Q: The target is a bacterial antibiotic biosynthesis monooxygenase: MLVNLVFVEVKPDKREEFRFATFANAAESRKESGIARFDVLEEKAEPFRFVLIEVFRDTEAEKKHKETAHYKKWRETVEPMMADDRKSVSCLSIDPPDPEW

The starting minibinder is: SEEPLTREELEELLEYFKERADGDKEIDNLIEYLETAIDVGREEMINEFIRVIRRKLREAAQQ

The two are predicted to dock like this:
Amino acid sequence: MLVNLVFVEVKPDKREEFRFATFANAAESRKESGIARFDVLEEKAEPFRFVLIEVFRDTEAEKKHKETAHYKKWRETVEPMMADDRKSVSCLSIDPPDPEW
Amino acid sequence: SEEPLTREELEELLEYFKERADGDKEIDNLIEYLETAIDVGREEMINEFIRVIRRKLREAAQQ
Repeated sequence: MLVNLVFVEVKPDKREEFRFATFANAAESRKESGIARFDVLEEKAEPFRFVLIEVFRDTEAEKKHKETAHYKKWRETVEPMMADDRKSVSCLSIDPPDPEW
Repeated sequence: SEEPLTREELEELLEYFKERADGDKEIDNLIEYLETAIDVGREEMINEFIRVIRRKLREAAQQ
């Protein structure tokens, strides 16, 4: 699996709006057959910092995700909410095996 | 805890919100988020979106 860890810091007064837009994008993303998981986490101590765990079956699935209307709407909506540029780490899964994701 | 709205009550509420939004883009977006939460069955998010939409509609009516 291709696993992206996405780290987002939002402006504190935009926390609620970011949660809402990201909930909607995650819900639509989970309908994509190429996405195995799409998790939205907020940091316990600093809840204006978020972690997205995006699990794609392959590179083509990630490419298709970025072409969707819900992804493009999310990017446009949340860009002005960010306090800093988002950061990501691209990973390849080692364990569990692909059918268990 | 409050008793959850039925699917029929949620659909009626959606129609009410859409009518009262009167083209307000922020409220229309919140209504779309509410529709998503209903579709995926996320009750806490449903309740949160309803609360926020009602607040926004009250604020608009006080103008």

Where do they meet?

A: The binder's second and third helices lie against a helical patch of the target, where nonpolar F20, A21, F23, A24 and A27 are bordered by E16, E17, R19, E28, R30, K31, K73 and T77. Every structure and outcome here is computed rather than measured.

Q: Should swapping the binder's F to L at position 49 weaken binding relative to the start?

A: No, it is predicted to bind better and becomes the baseline. In the third helix, F49 touches the target's F20 and F23, while leucine touches only F20. The binder's T36 and V40 gain contacts with target A24 and F23 respectively, so the smaller side chain may let the second helix settle closer.

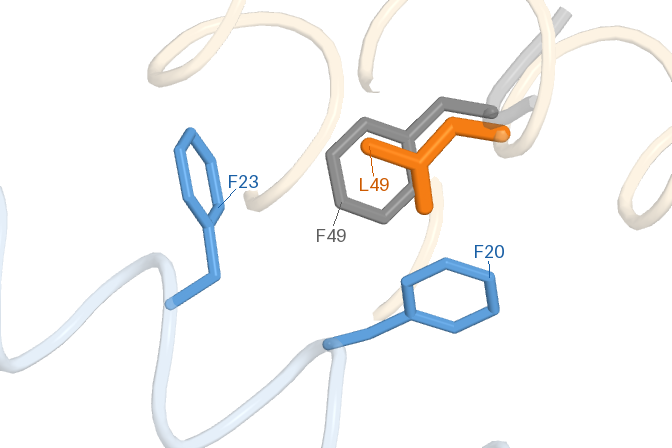
F to L at position 49 near target F20 and F23, with the old side chain gray, the new one orange and target residues blue. Throughout, dashed lines are the polar contacts of just the one model drawn; some don't hold up in repeat predictions, and the text doesn't count them.

Q: Verdict on E to R at position 48?

A: Detrimental, by prediction. Glutamate forms a salt bridge with the target's R19, whereas arginine puts a like charge beside it. Arginine does pair with target E16, but the binder's R55 and V52 lose their contacts there.

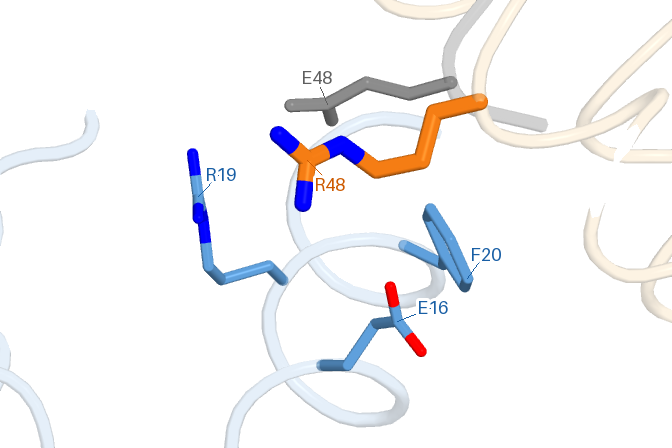
E to R at position 48, with target E16, R19 and F20.

Q: Would L to A at position 49 improve the binder?

A: Probably not; it looks far worse, with no reliable bound model. Leucine rests against the target's F20, and alanine is probably too short to fill that space.

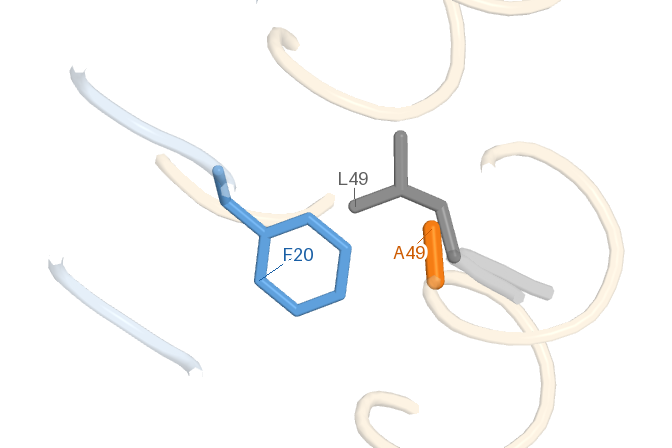
L to A at position 49, with target F20.

Q: Should a candidate combining R to M at position 42, M to L at 45, E to F at 48 and L to A at 49 trail the baseline?

A: Yes, it is predicted to be far worse, with no dependable placement. The original residues cover the target's R19, F20 and F23. Alanine at 49 is damaging alone, so the other swaps cannot be judged.

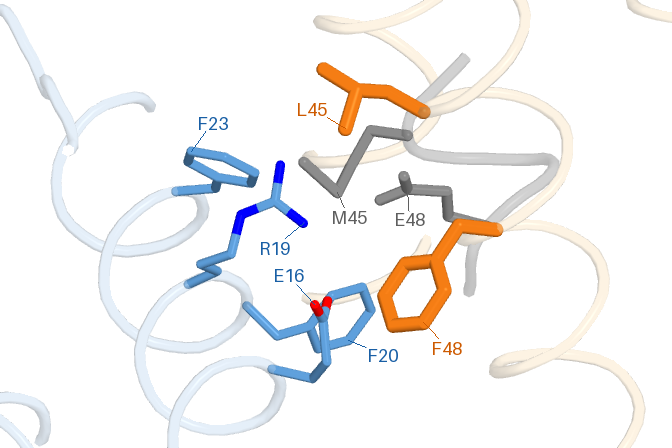
E to F at position 48 and M to L at 45, with target E16, R19, F20 and F23.

Q: Verdict on V to L at position 40?

A: Predicted to be detrimental. Both side chains touch the target's F23, but the binder's T36 leaves target A24, and its D39 loses a salt bridge to target K31. Binder R51 gains one to target E16. The longer leucine may nudge the second helix away.

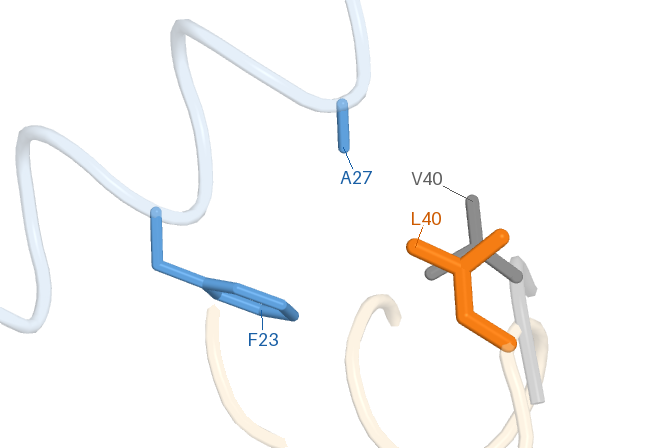
V to L at position 40, with target F23 and A27.

Q: Would A to D at position 37 help?

A: Probably not; it looks far worse, and the models find no convincing complex. This second-helix alanine sits against the target's F23, where aspartate would likely bury a charge with no partner.

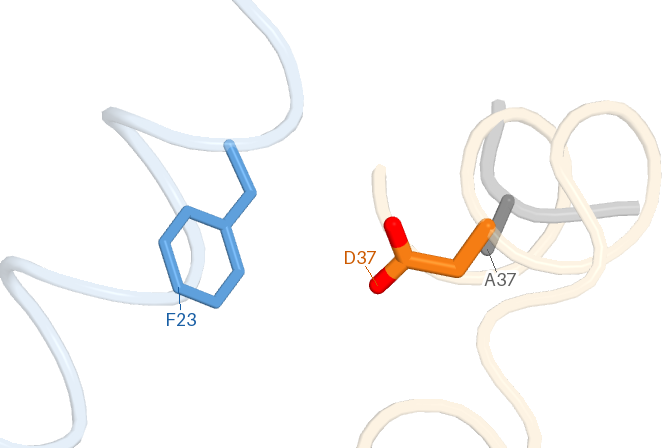
A to D at position 37, with target F23.

Q: Should T to V at position 36 weaken binding?

A: No, it is expected to bind better and is carried forward. Both residues touch the target's F23 and A24. Valine keeps threonine's shape but replaces its hydroxyl with a methyl, which plausibly suits this nonpolar surface.

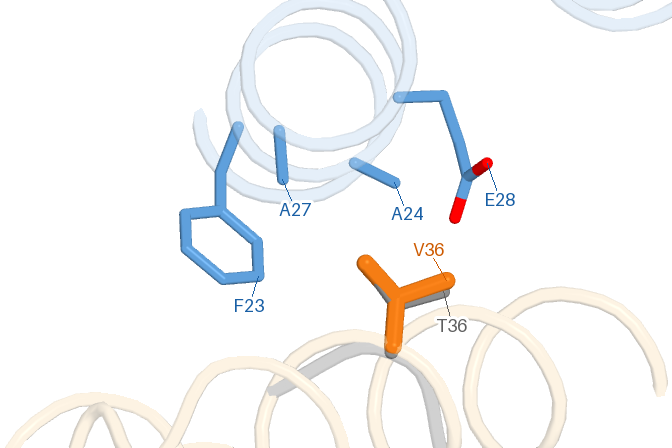
T to V at position 36, with target F23, A24, A27 and E28.

Q: Verdict on V to T at position 52?

A: Beneficial in the predictions, so it joins the baseline. Valine touches the target's E16 and F20, and threonine keeps only F20. A hydroxyl may be more comfortable near the charged rim, though the contacts do not establish why.

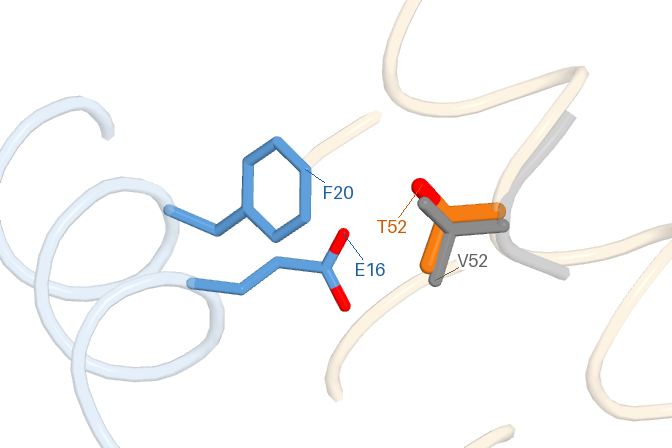
V to T at position 52, with target E16 and F20.

Q: Would D to I at position 28, Y to F at 33, R to E at 51 and T to V at 52 make a better candidate?

A: Probably not; it looks worse. Binder position 33 still covers the target's F20, A21 and A24, position 52 still touches F20, and 28 and 51 have no lasting target contact. Undoing the favorable swap at 52 may contribute, but no single cause is isolated.

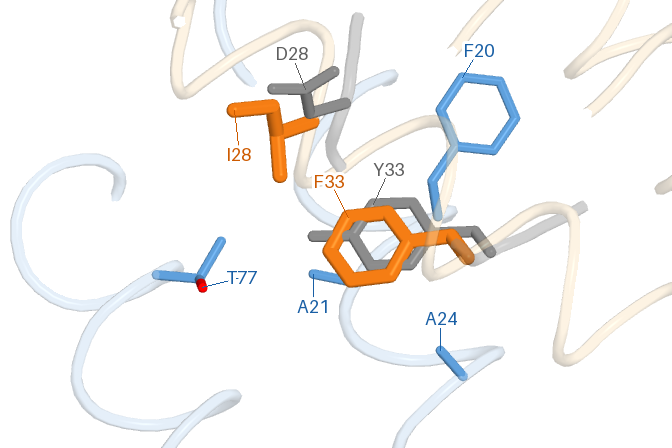
Y to F at position 33 and D to I at 28, with target F20, A21, A24 and T77.

Q: Should L to F at position 5, M to W at 45, N to H at 47 and A to L at 60 together weaken binding?

A: No, this candidate is predicted to bind better, and the whole set is kept. At 45, in the third helix, methionine touches the target's F20 and F23, and the broader tryptophan also reaches R19. The other positions make no consistent target contact. Tryptophan is a plausible contributor, but the gain belongs to the group.

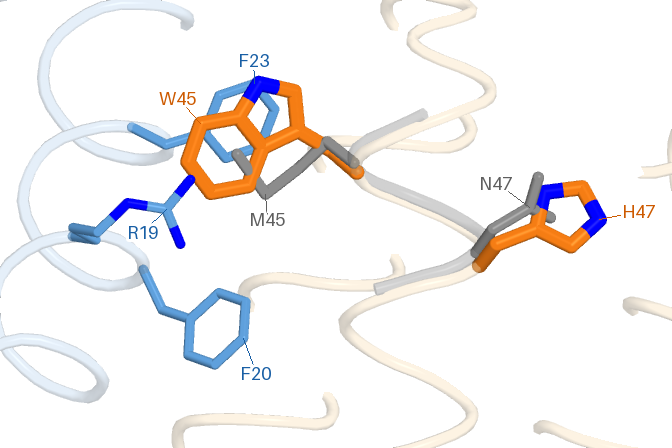
M to W at position 45 and N to H at 47, with target R19, F20 and F23.

Q: Verdict on E to K at position 32?

A: Computed to be detrimental. Glutamate lies against the target's K73 and forms a salt bridge with it. Lysine, probably repelled, holds no contact, and the binder's N29 also loses its hydrogen bond to K73.

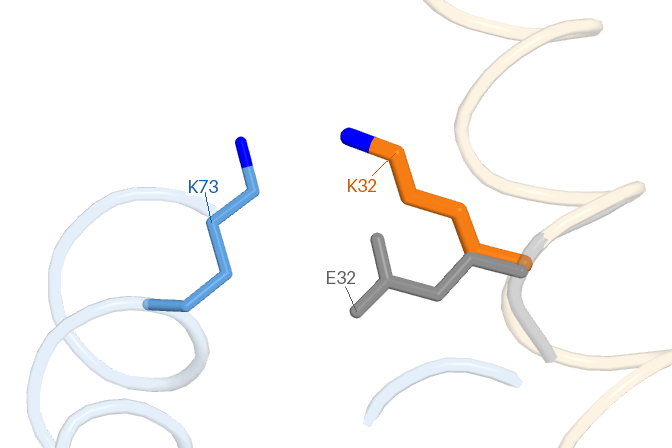
E to K at position 32, with target K73.

Q: Would N to M at position 29 improve things?

A: Probably not; it looks worse. Methionine trades asparagine's hydrogen bond to the target's K73 for packing against target T77, apparently a poor exchange at this polar edge.

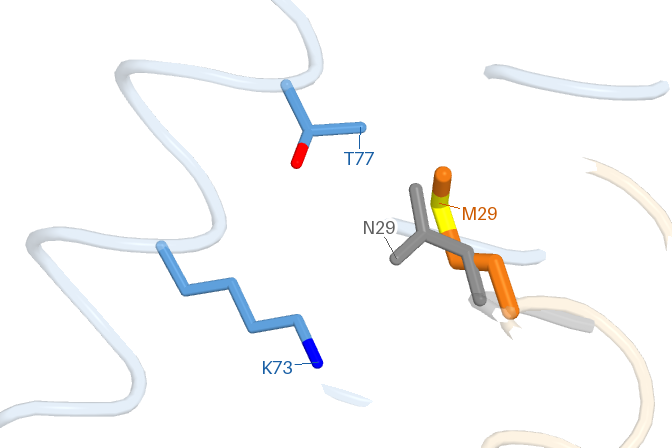
N to M at position 29, with target K73 and T77.

Q: Should V to K at position 36, V to M at 40, E to Y at 48 and L to D at 49 fall below the baseline?

A: Yes, far below in the predictions, with no trustworthy binding arrangement. Charges replace side chains touching the target's A24 and F20, the salt bridge to its R19 is removed, and the valine against its A27 is enlarged. Any of these could matter.

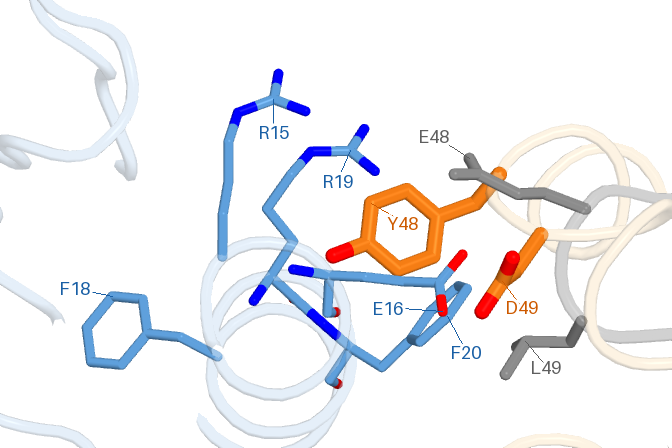
E to Y at position 48 and L to D at 49, laid onto the earlier design's pose, with target R15, E16, F18, R19 and F20.

Q: Verdict on R to Y at position 42?

A: Strongly detrimental, by prediction. This loop arginine lies against the target's F23, despite the like charge of target R30 nearby. Tyrosine still touches F23, but the binder's V40 loses target A27, hinting that the ring disturbs the local fit.

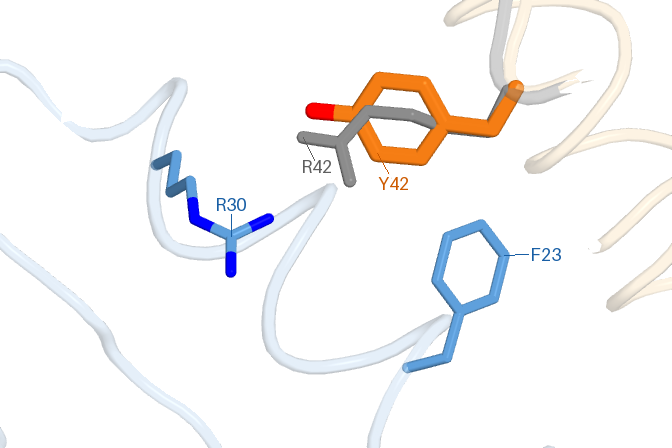
R to Y at position 42, with target F23 and R30.

Q: Would R to I at position 42 help?

A: Probably not; it also looks far worse. Isoleucine only grazes the target's F23. Together with the tyrosine result, this suggests that arginine's long, flexible reach over that ring outweighs any repulsion from target R30.

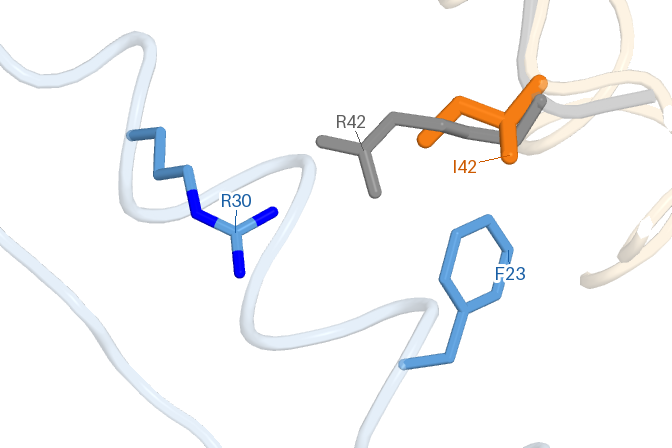
R to I at position 42, with target F23 and R30.

Q: Should E to Y at position 26 weaken binding?

A: No, it is predicted to bind about the same, so the baseline stays. Both residues touch the target's E17. Tyrosine removes a like-charge pairing, which may count for little at the edge of the site.

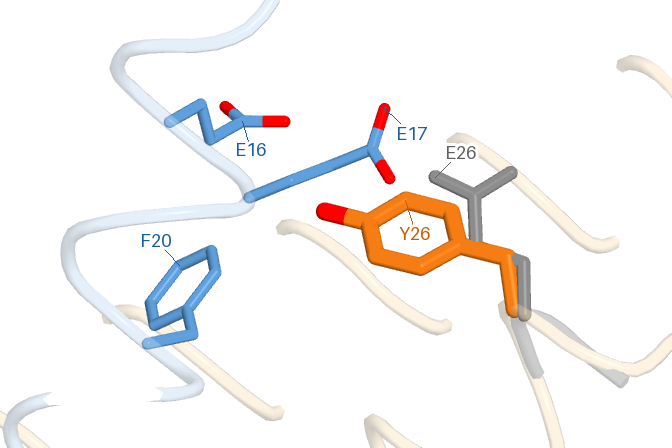
E to Y at position 26, with target E16, E17 and F20.

Q: Verdict on Y to E at position 33, V to I at 40, E to D at 48 and R to K at 55?

A: Predicted to be strongly detrimental, with no credible complex. Replacing the ring over the target's F20, A21 and A24 with a charge is a likely cause. However, the other swaps alter residues contacting its A27, R19 and E16, so the blame cannot be assigned.

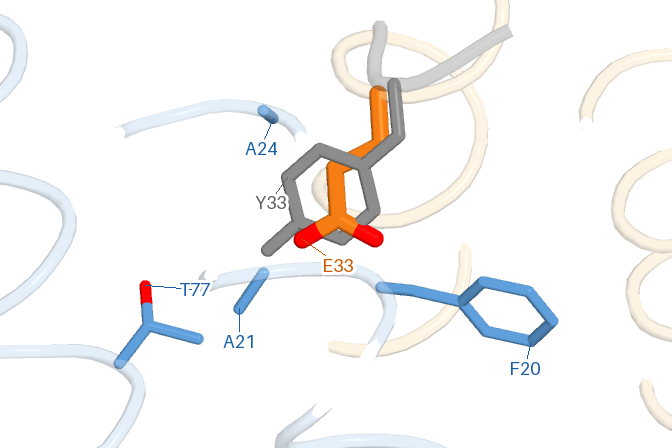
Y to E at position 33, with target F20, A21, A24 and T77.

Q: Which design comes out best?

A: The one carrying F5, V36, W45, H47, L49, T52 and L60, predicted to bind far better than the start, with a confidently modelled interface: SEEPFTREELEELLEYFKERADGDKEIDNLIEYLEVAIDVGREEWIHELIRTIRRKLRELAQQ

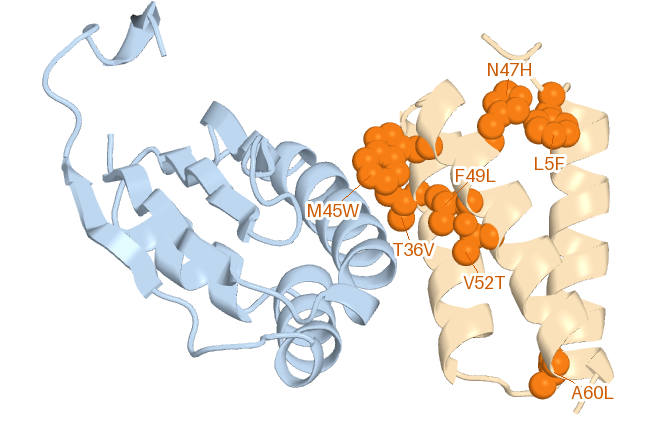
The final complex, with the target pale blue, the binder pale orange and side chains that differ from the start as orange spheres.

Q: What does this target want from a binder?

A: The predictions favor a closely fitted, largely nonpolar cover over its F20, F23, A24 and A27. On the binder, that means medium-sized leucine at 49, small alanine at 37, compact valines at 36 and 40, and threonine at 52. L30, Y33 and W45 complete the cover, though their individual worth is not isolated. Position 42 favors arginine's long side chain against target F23.

Around the rim, the models favor polar partners: binder N29 and E32 for target K73, and binder E48 for target R19. Binder R55 and D39 also pair with target E16 and K31, while position 26 tolerates glutamate or tyrosine.

The predictions argue against charge in the nonpolar center, shrinking 49 to alanine, lengthening 40, putting tyrosine or isoleucine at 42, giving up the hydrogen bond at 29, and reversing the charge at 32 or 48.